# Changes to a minibinder against an actinomycete thioesterase family protein

The target is a thioesterase family protein from Actinomycetes.

Target sequence: MVSASEVAVAECVEPAEVHLDDLDFMGNLHNCRYPLLVERALVRIWARAGYSFVDGVPTHPDVVHVVLEQTFRYRSPIRGVGRVNVCFRMQRLGRSSMVYAFRVVSEDGQTVHAEGTRAEVNVDMASLGSAPWAEETRDLATKLFGPSPEDTTESRPFAGQRQP

Starting binder, 65 residues: VKREDLERALARIDEILEEKEGWTVFIEAEVDPDGNVHVDVLGWEPGADPSTGFPTVNTQFTVLR

Predicted complex (target, then binder):
Amino acid sequence: MVSASEVAVAECVEPAEVHLDDLDFMGNLHNCRYPLLVERALVRIWARAGYSFVDGVPTHPDVVHVVLEQTFRYRSPIRGVGRVNVCFRMQRLGRSSMVYAFRVVSEDGQTVHAEGTRAEVNVDMASLGSAPWAEETRDLATKLFGPSPEDTTESRPFAGQRQP
Amino acid sequence: VKREDLERALARIDEILEEKEGWTVFIEAEVDPDGNVHVDVLGWEPGADPSTGFPTVNTQFTVLR
Repeated sequence: MVSASEVAVAECVEPAEVHLDDLDFMGNLHNCRYPLLVERALVRIWARAGYSFVDGVPTHPDVVHVVLEQTFRYRSPIRGVGRVNVCFRMQRLGRSSMVYAFRVVSEDGQTVHAEGTRAEVNVDMASLGSAPWAEETRDLATKLFGPSPEDTTESRPFAGQRQP
Repeated sequence: VKREDLERALARIDEILEEKEGWTVFIEAEVDPDGNVHVDVLGWEPGADPSTGFPTVNTQFTVLR
């Protein structure tokens, strides 16, 4: 029987390392360090696809964005130093926003340590308002993270999104 | 900090806490020098042990000025 596990087939997987200074006094990755793992993994994925900074200059305007919301559901603590994987898929690709679904899993894939969502908004630095993703950025996001499972393409403002 | 930005933050907190009766909740908010409101909402489902240092779920969001 093929069931809900089919949802994981399209994930983009990026390794991440846990260092000694990331651990709390109990030897677990501190809950406040999970956002850093997710962010660094995502940055590496985009950078390999050509979206990065070179000498402090973005290679594409859409590299510059704002994270407005993240949700972390903690399942099982990461214990000690070592490697884990961060898995991403596109949950929603809006006009000026992207919402990733992510999971932080053990290196062997048998334990889900945490899971959640990350909402980003493209920002035009000149106006400081939201800006639409370029067509090439949308195509690349779909290639890297798969198509959005939602049928709507409407922008939906987050609580932190600026009002006109 | 503008009142309307605080009201937007409260509205999002209300949404996050929807259907979490009986949960233990910790909310932390700060206003940064640029006027943005940063909010963490930590929740423990009924029966969870808060002393472990890990919430059941943590939602972090920002209301831009």

All structures and binding outcomes here are computed predictions, not measurements.

## T56S and N58V

The starting binder is our template, the design to beat. In its third strand, T56 and N58 pair backbone to backbone with target Y74 and F72. Introduced together, T56S and N58V are a large predicted setback for binding. The mutant cannot be docked reliably, so contacts offer no explanation.

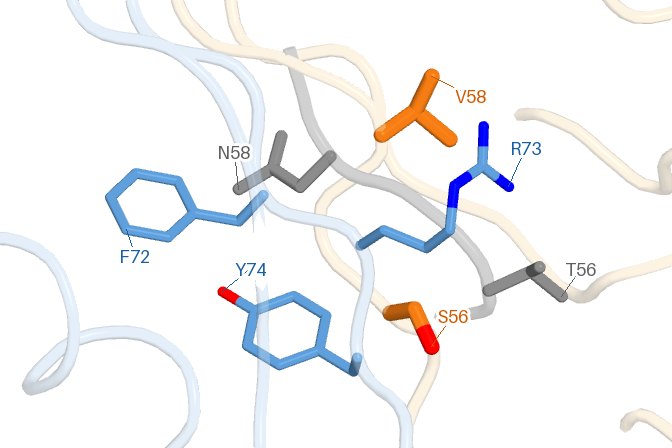
N58V and T56S overlaid on the template's pose near target F72, R73 and Y74, with old side chains gray, new ones orange and target residues blue. The close-ups each come from a single predicted structure, whose polar contacts are dashed; the discussion ignores those that don't recur across predictions.

## P55Y and V63E

Binder loop residue P55 rests against target Y74, and strand residue V63 against target G160. The mutant's modelled hold is far looser than the template's. No dependable pose emerges; losing proline's rigidity or adding a charge could be responsible.

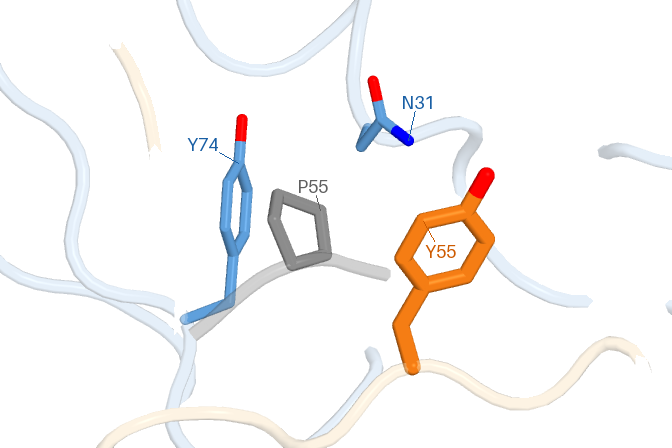
P55Y overlaid on the template's pose beside target N31 and Y74.

## R8E and F61T

From the binder's first helix, R8 hydrogen-bonds to the backbone of target A159 and Q161, while strand residue F61 leans on target E69. Predicted binding deteriorates. T61 adds hydrogen bonds to target L68 and E69, but E8 only grazes the target, probably because a carboxylate cannot donate to backbone carbonyls.

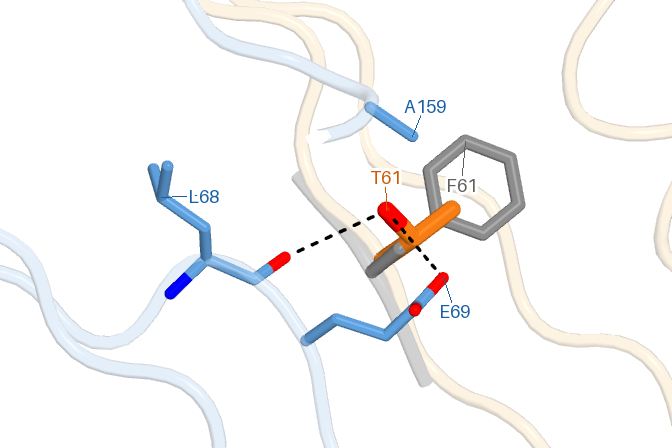
F61T with target L68, E69 and A159.

## Q60T and L64D

Binder Q60 pairs with target Q70; L64, just beyond the strand, lies against target L68 and G160 and bonds to the latter's backbone. The changes render the binder less sticky in the model. T60 keeps the pairing, but D64 scarcely reaches the target, suggesting that charge suits this greasy patch poorly.

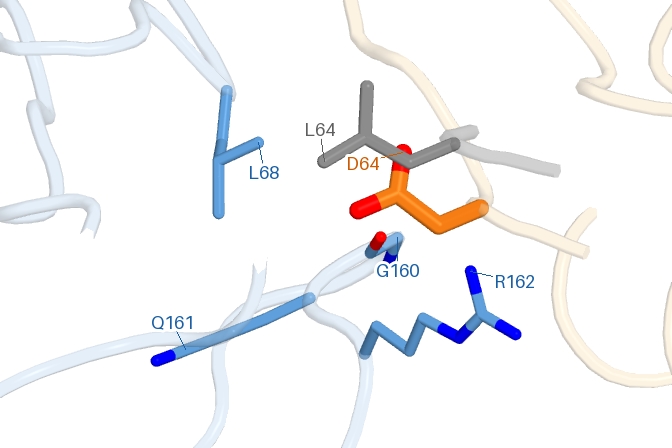
L64D with target L68, G160, Q161 and R162.

## W44F and Q60L

W44, in the binder's second strand, makes no lasting target contact, whereas Q60 pairs with target Q70. The mutant is predicted to perform far worse than the template. It has no trustworthy pose; W44 might support the binder's fold, but the changes cannot be separated.

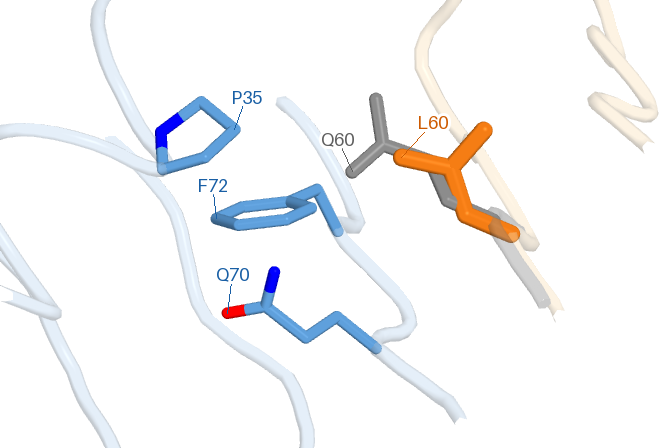
Q60L overlaid on the template's pose near target P35, Q70 and F72.

## R12Y and V63I

Binder helix residue R12 forms a salt bridge with target E69 and touches A159; binder V63 meets target G160. This mutant should bind less avidly than the template. Y12 hydrogen-bonds to E69 and I63 shifts to A159, but the neutral tyrosine presumably cannot replace the charge pair.

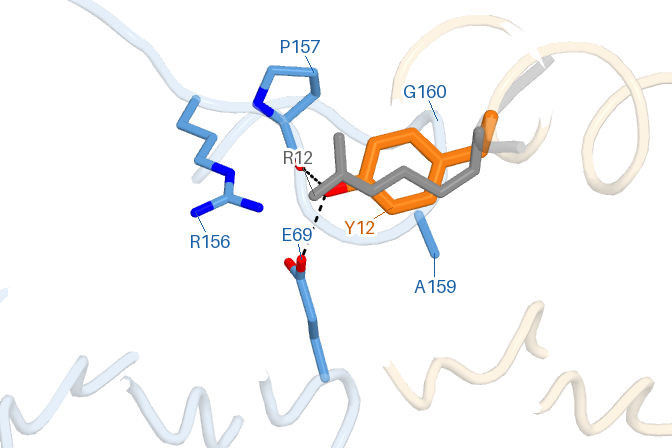
R12Y with target E69, A159 and G160.

## V57G and F61W

In the binder's third strand, V57 brushes target T71 through R73, and F61 contacts target E69. V57G with F61W is a large setback for computed binding. No reliable pose results; glycine may loosen the strand, or tryptophan may crowd it.

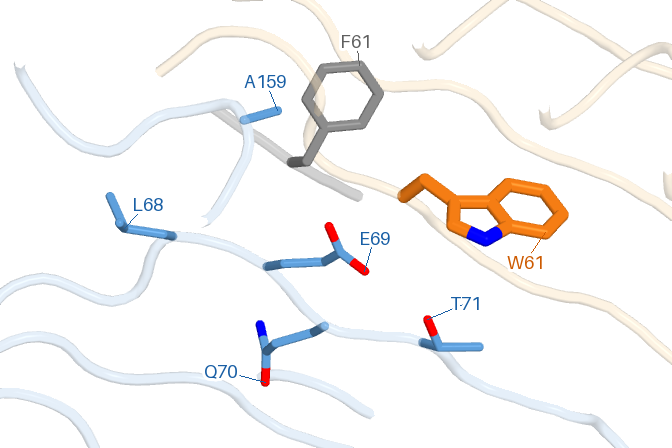
F61W overlaid on the template's pose near target L68, E69 and T71.

## T59R and T62F

Binder T59 sits against target E69, and T62 makes backbone bonds to target L68 and G160. Judged against the template, the predicted hold is far looser. R59 gains a salt bridge to E69 and a hydrogen bond to target T71, yet F62 loses the G160 bond. Perhaps the larger side chains fit poorly, though contacts hardly explain so large a drop.

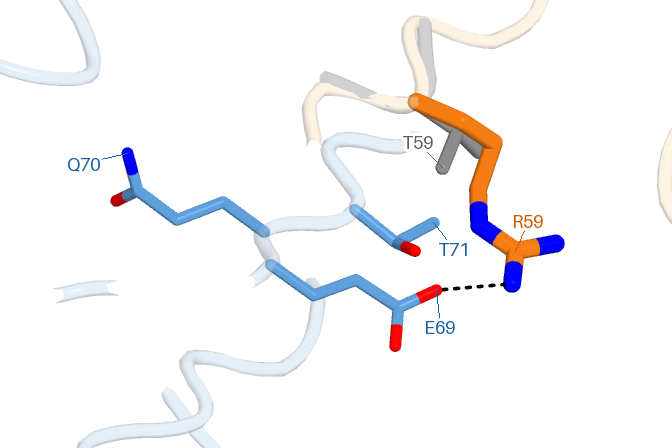
T59R with target E69, Q70 and T71.

## R8S and L64G

Binder R8 and L64 both grip the target's A159–Q161 loop, and L64 also covers target L68. Modelled binding deteriorates. Both replacements merely skim the loop, and binder R65 loses its bond to target R162. These residues are probably too short to hold on.

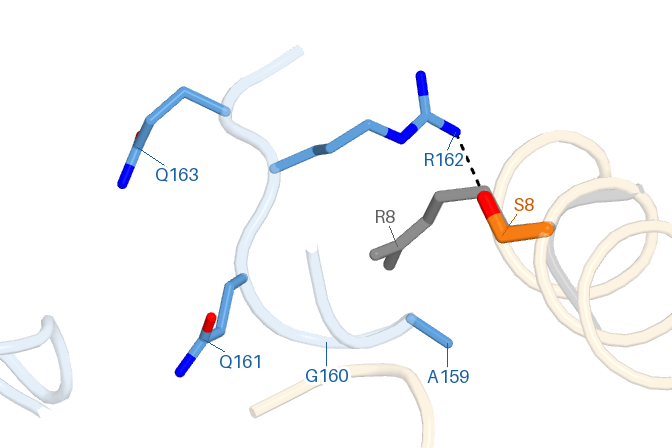
R8S beside target A159 through Q163.

## F54M and L64F

Binder loop residue F54 nestles among target N28, N31, Y34 and Y74; binder L64 meets target L68 and G160. The changes leave the binder about as sticky in the prediction, and the template stays. M54 retains all but N28, while F64 loses its backbone bond but adds target V66. Both sites seem to accept another sizeable hydrophobe.

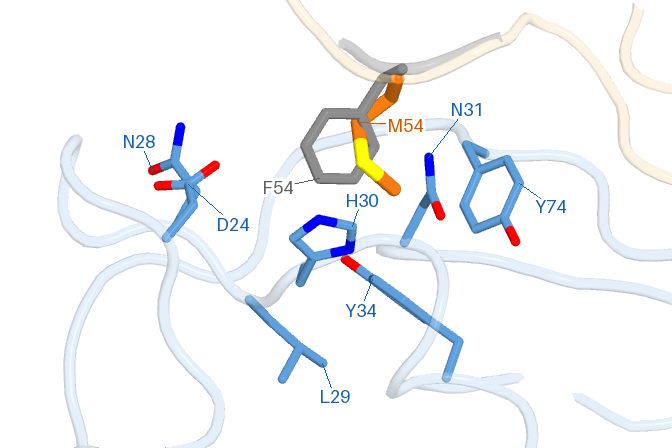
F54M with target N28, N31, Y34 and Y74.

## Q60R and L64Q

Binder Q60 and L64 make backbone bonds to target Q70 and G160, respectively. The mutant performs worse than the template in the model. Both bonds survive and Q64 still touches target L68, so the cost may lie in polarity at 64 or charge at 60.

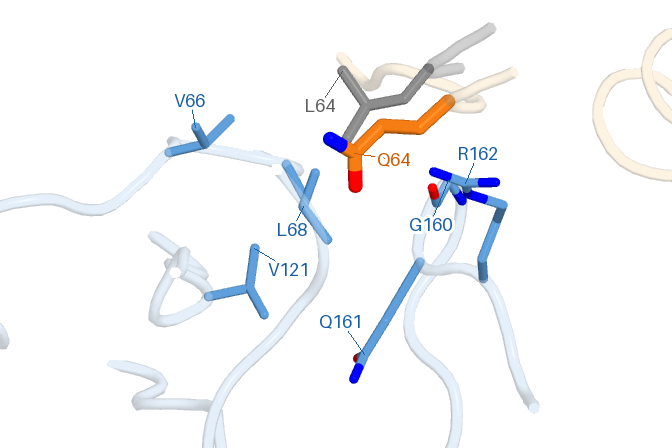
L64Q with target V66, L68 and G160.

## R12Y and F61G

Binder R12 and F61 both contact target E69, the arginine through a salt bridge. This mutant should bind less avidly than the template. Y12 again offers a hydrogen bond instead, and G61 hardly makes contact. As in the earlier R12Y mutant, binder bonds to target Q161 and R162 vanish, hinting that R12 helps position that loop.

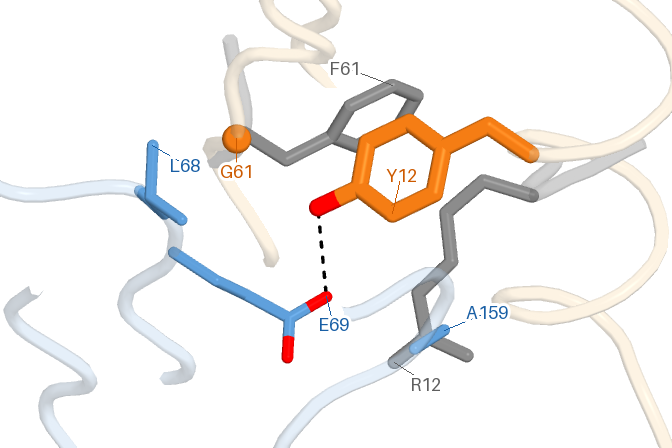
R12Y and F61G with target L68, E69 and A159.

## G53A and R65H

Binder loop residues G53 and R65 use their backbones to bond to target N31 and R162. G53A with R65H is a predicted setback for binding. Neither replacement stays in contact, and binder F54 and P55 come off target Y74. The loop may need a conformation that glycine adopts more easily.

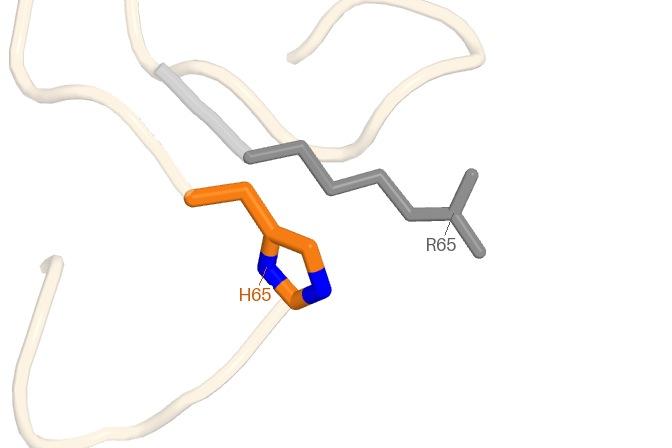
R65H, with no target residue near enough to draw.

## R8Q and R65M

Binder R8 bonds to target A159 and Q161, and binder R65 to target R162. The computed hold is neither firmer nor looser, so the template stays. Q8 keeps the A159 bond while M65 disengages, suggesting that the terminal contact is dispensable.

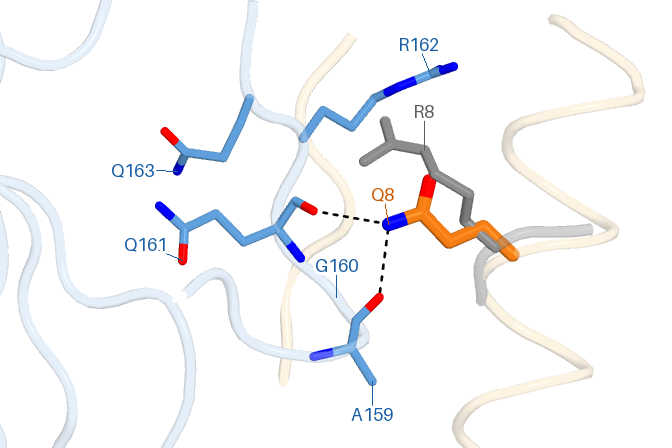
R8Q beside target A159 through Q163.

## N58Q and F61I

Binder N58 pairs with target F72, and F61 rests on target E69. Predicted binding improves, and this mutant becomes the template. Q58 keeps the pairing and adds a hydrogen bond to target Y74; binder Q60 gains one to target Q70, while G53 loses its bond. I61 makes little contact. Glutamine's reach and isoleucine's strand preference could both help.

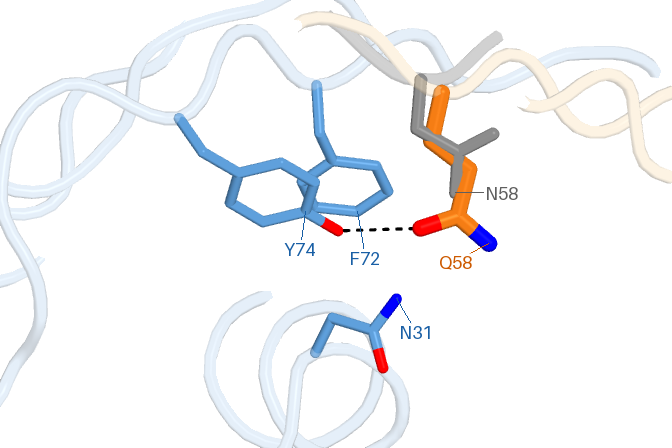
N58Q with target N31, F72 and Y74.

## T59Y and T62D

In the new template, binder T59 touches target E69 and hydrogen-bonds to T71; binder T62 engages target V67 and L68. The changes render the binder far less sticky in the model. The pose shifts, Y59 loses the T71 bond, and D62 loses the V67 bond. Both pairs tried here fare badly, suggesting that threonine's compact, branched hydroxyl side chain matters at one or both sites.

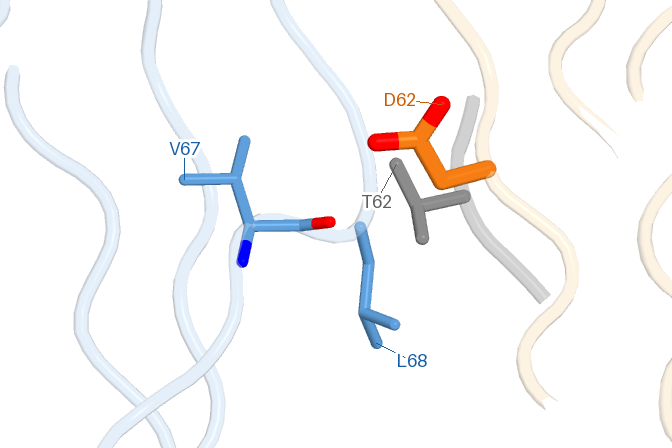
T62D with target V67 and L68.

## T56S and Q58R

Binder T56 pairs with target Y74, while Q58 bonds to target F72 and Y74. The mutant is predicted to perform on par with the template, which stays. Both pairings persist, and R58 reaches target N31 and C32. With serine tolerated here, N58V looks the likelier cause of the first mutant's drop.

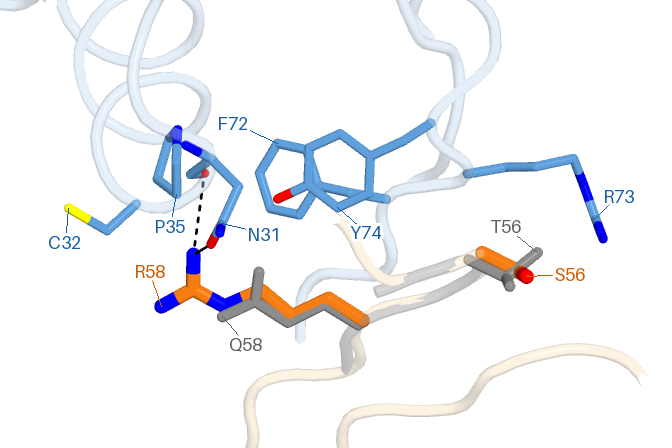
Q58R and T56S with target N31, C32, F72 and Y74.

## E19D and Q60L

Binder loop residue E19 has no persistent target contact; binder Q60 makes a backbone pairing and a further hydrogen bond with target Q70. This mutant should bind more avidly, and it becomes the template. D19 stays off the interface, L60 keeps only the pairing, and binder T59 trades its bond to target T71 for packing. Contacts do not explain the gain. Q60L's earlier poor showing may reflect W44F or the different template.

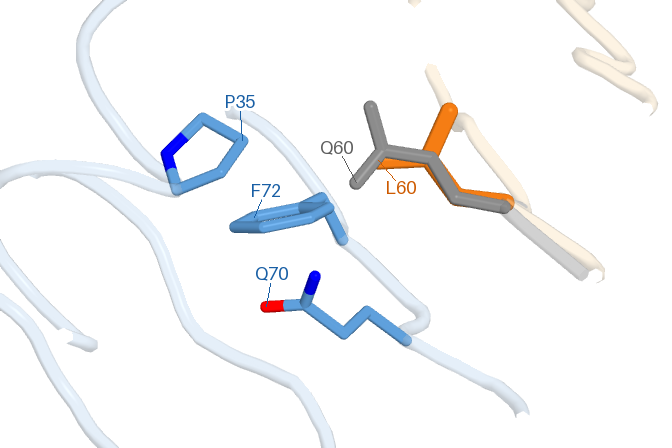
Q60L with target P35, Q70 and F72.

## R8Q and A9V

In the binder's first helix, R8 now bonds to target Q161, and A9 grazes target A159. R8Q with A9V is a setback for predicted binding. Q8 only skims target G160, and V9 loses contact. R8Q was tolerated earlier, so valine, a poorer helix former, may be responsible, although the template has changed.

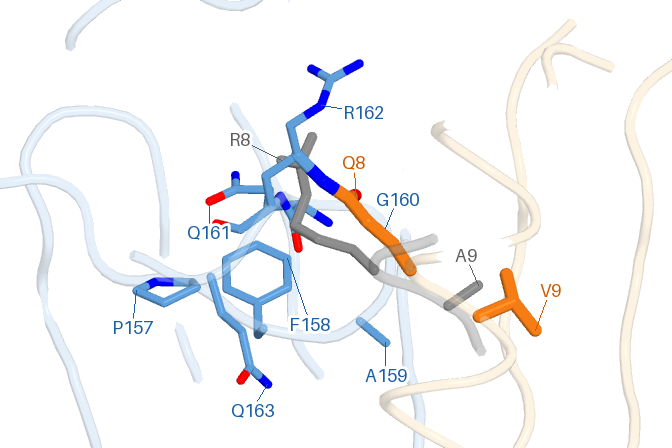
R8Q and A9V beside target P157 through Q163.

## What this target wants from a binder

The best design carries E19D, N58Q, F61I and Q60L, and is predicted to bind far better than the start, with a confidently modelled interface.

Final binder: VKREDLERALARIDEILEDKEGWTVFIEAEVDPDGNVHVDVLGWEPGADPSTGFPTVQTLITVLR

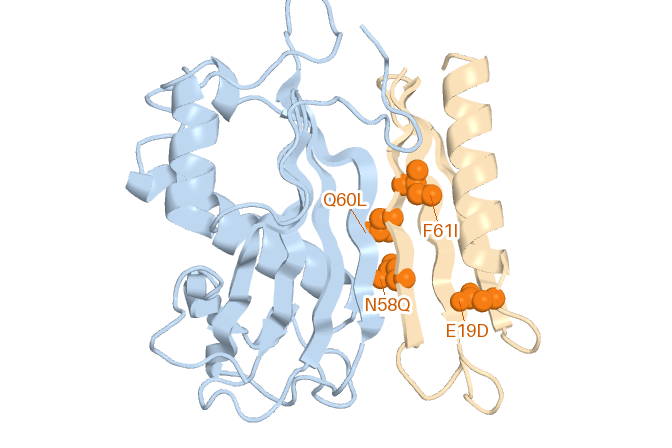
The final complex, target pale blue and binder pale orange, with side chains that differ from the start as orange spheres.

The predictions favor a binder strand whose positions 56, 58, 60 and 62 pair with target Y74, F72, Q70 and L68. They favor threonine or serine at 56, a long polar side chain at 58 reaching toward target N31 and Y74, threonines at 59 and 62, and, in this background, leucine at 60 and isoleucine at 61.

Around that strand, they favor arginine at binder 12 against target E69, a long hydrogen-bond donor at 8, and sizeable hydrophobes at 54, by target Y34, and 64, by target V66 and L68. Keep binder G53, P55 and W44. Avoid polar or tiny residues at 64, bulk at 59, and glycine within the strand. Because every mutant carries two changes, these single-position preferences remain inferences.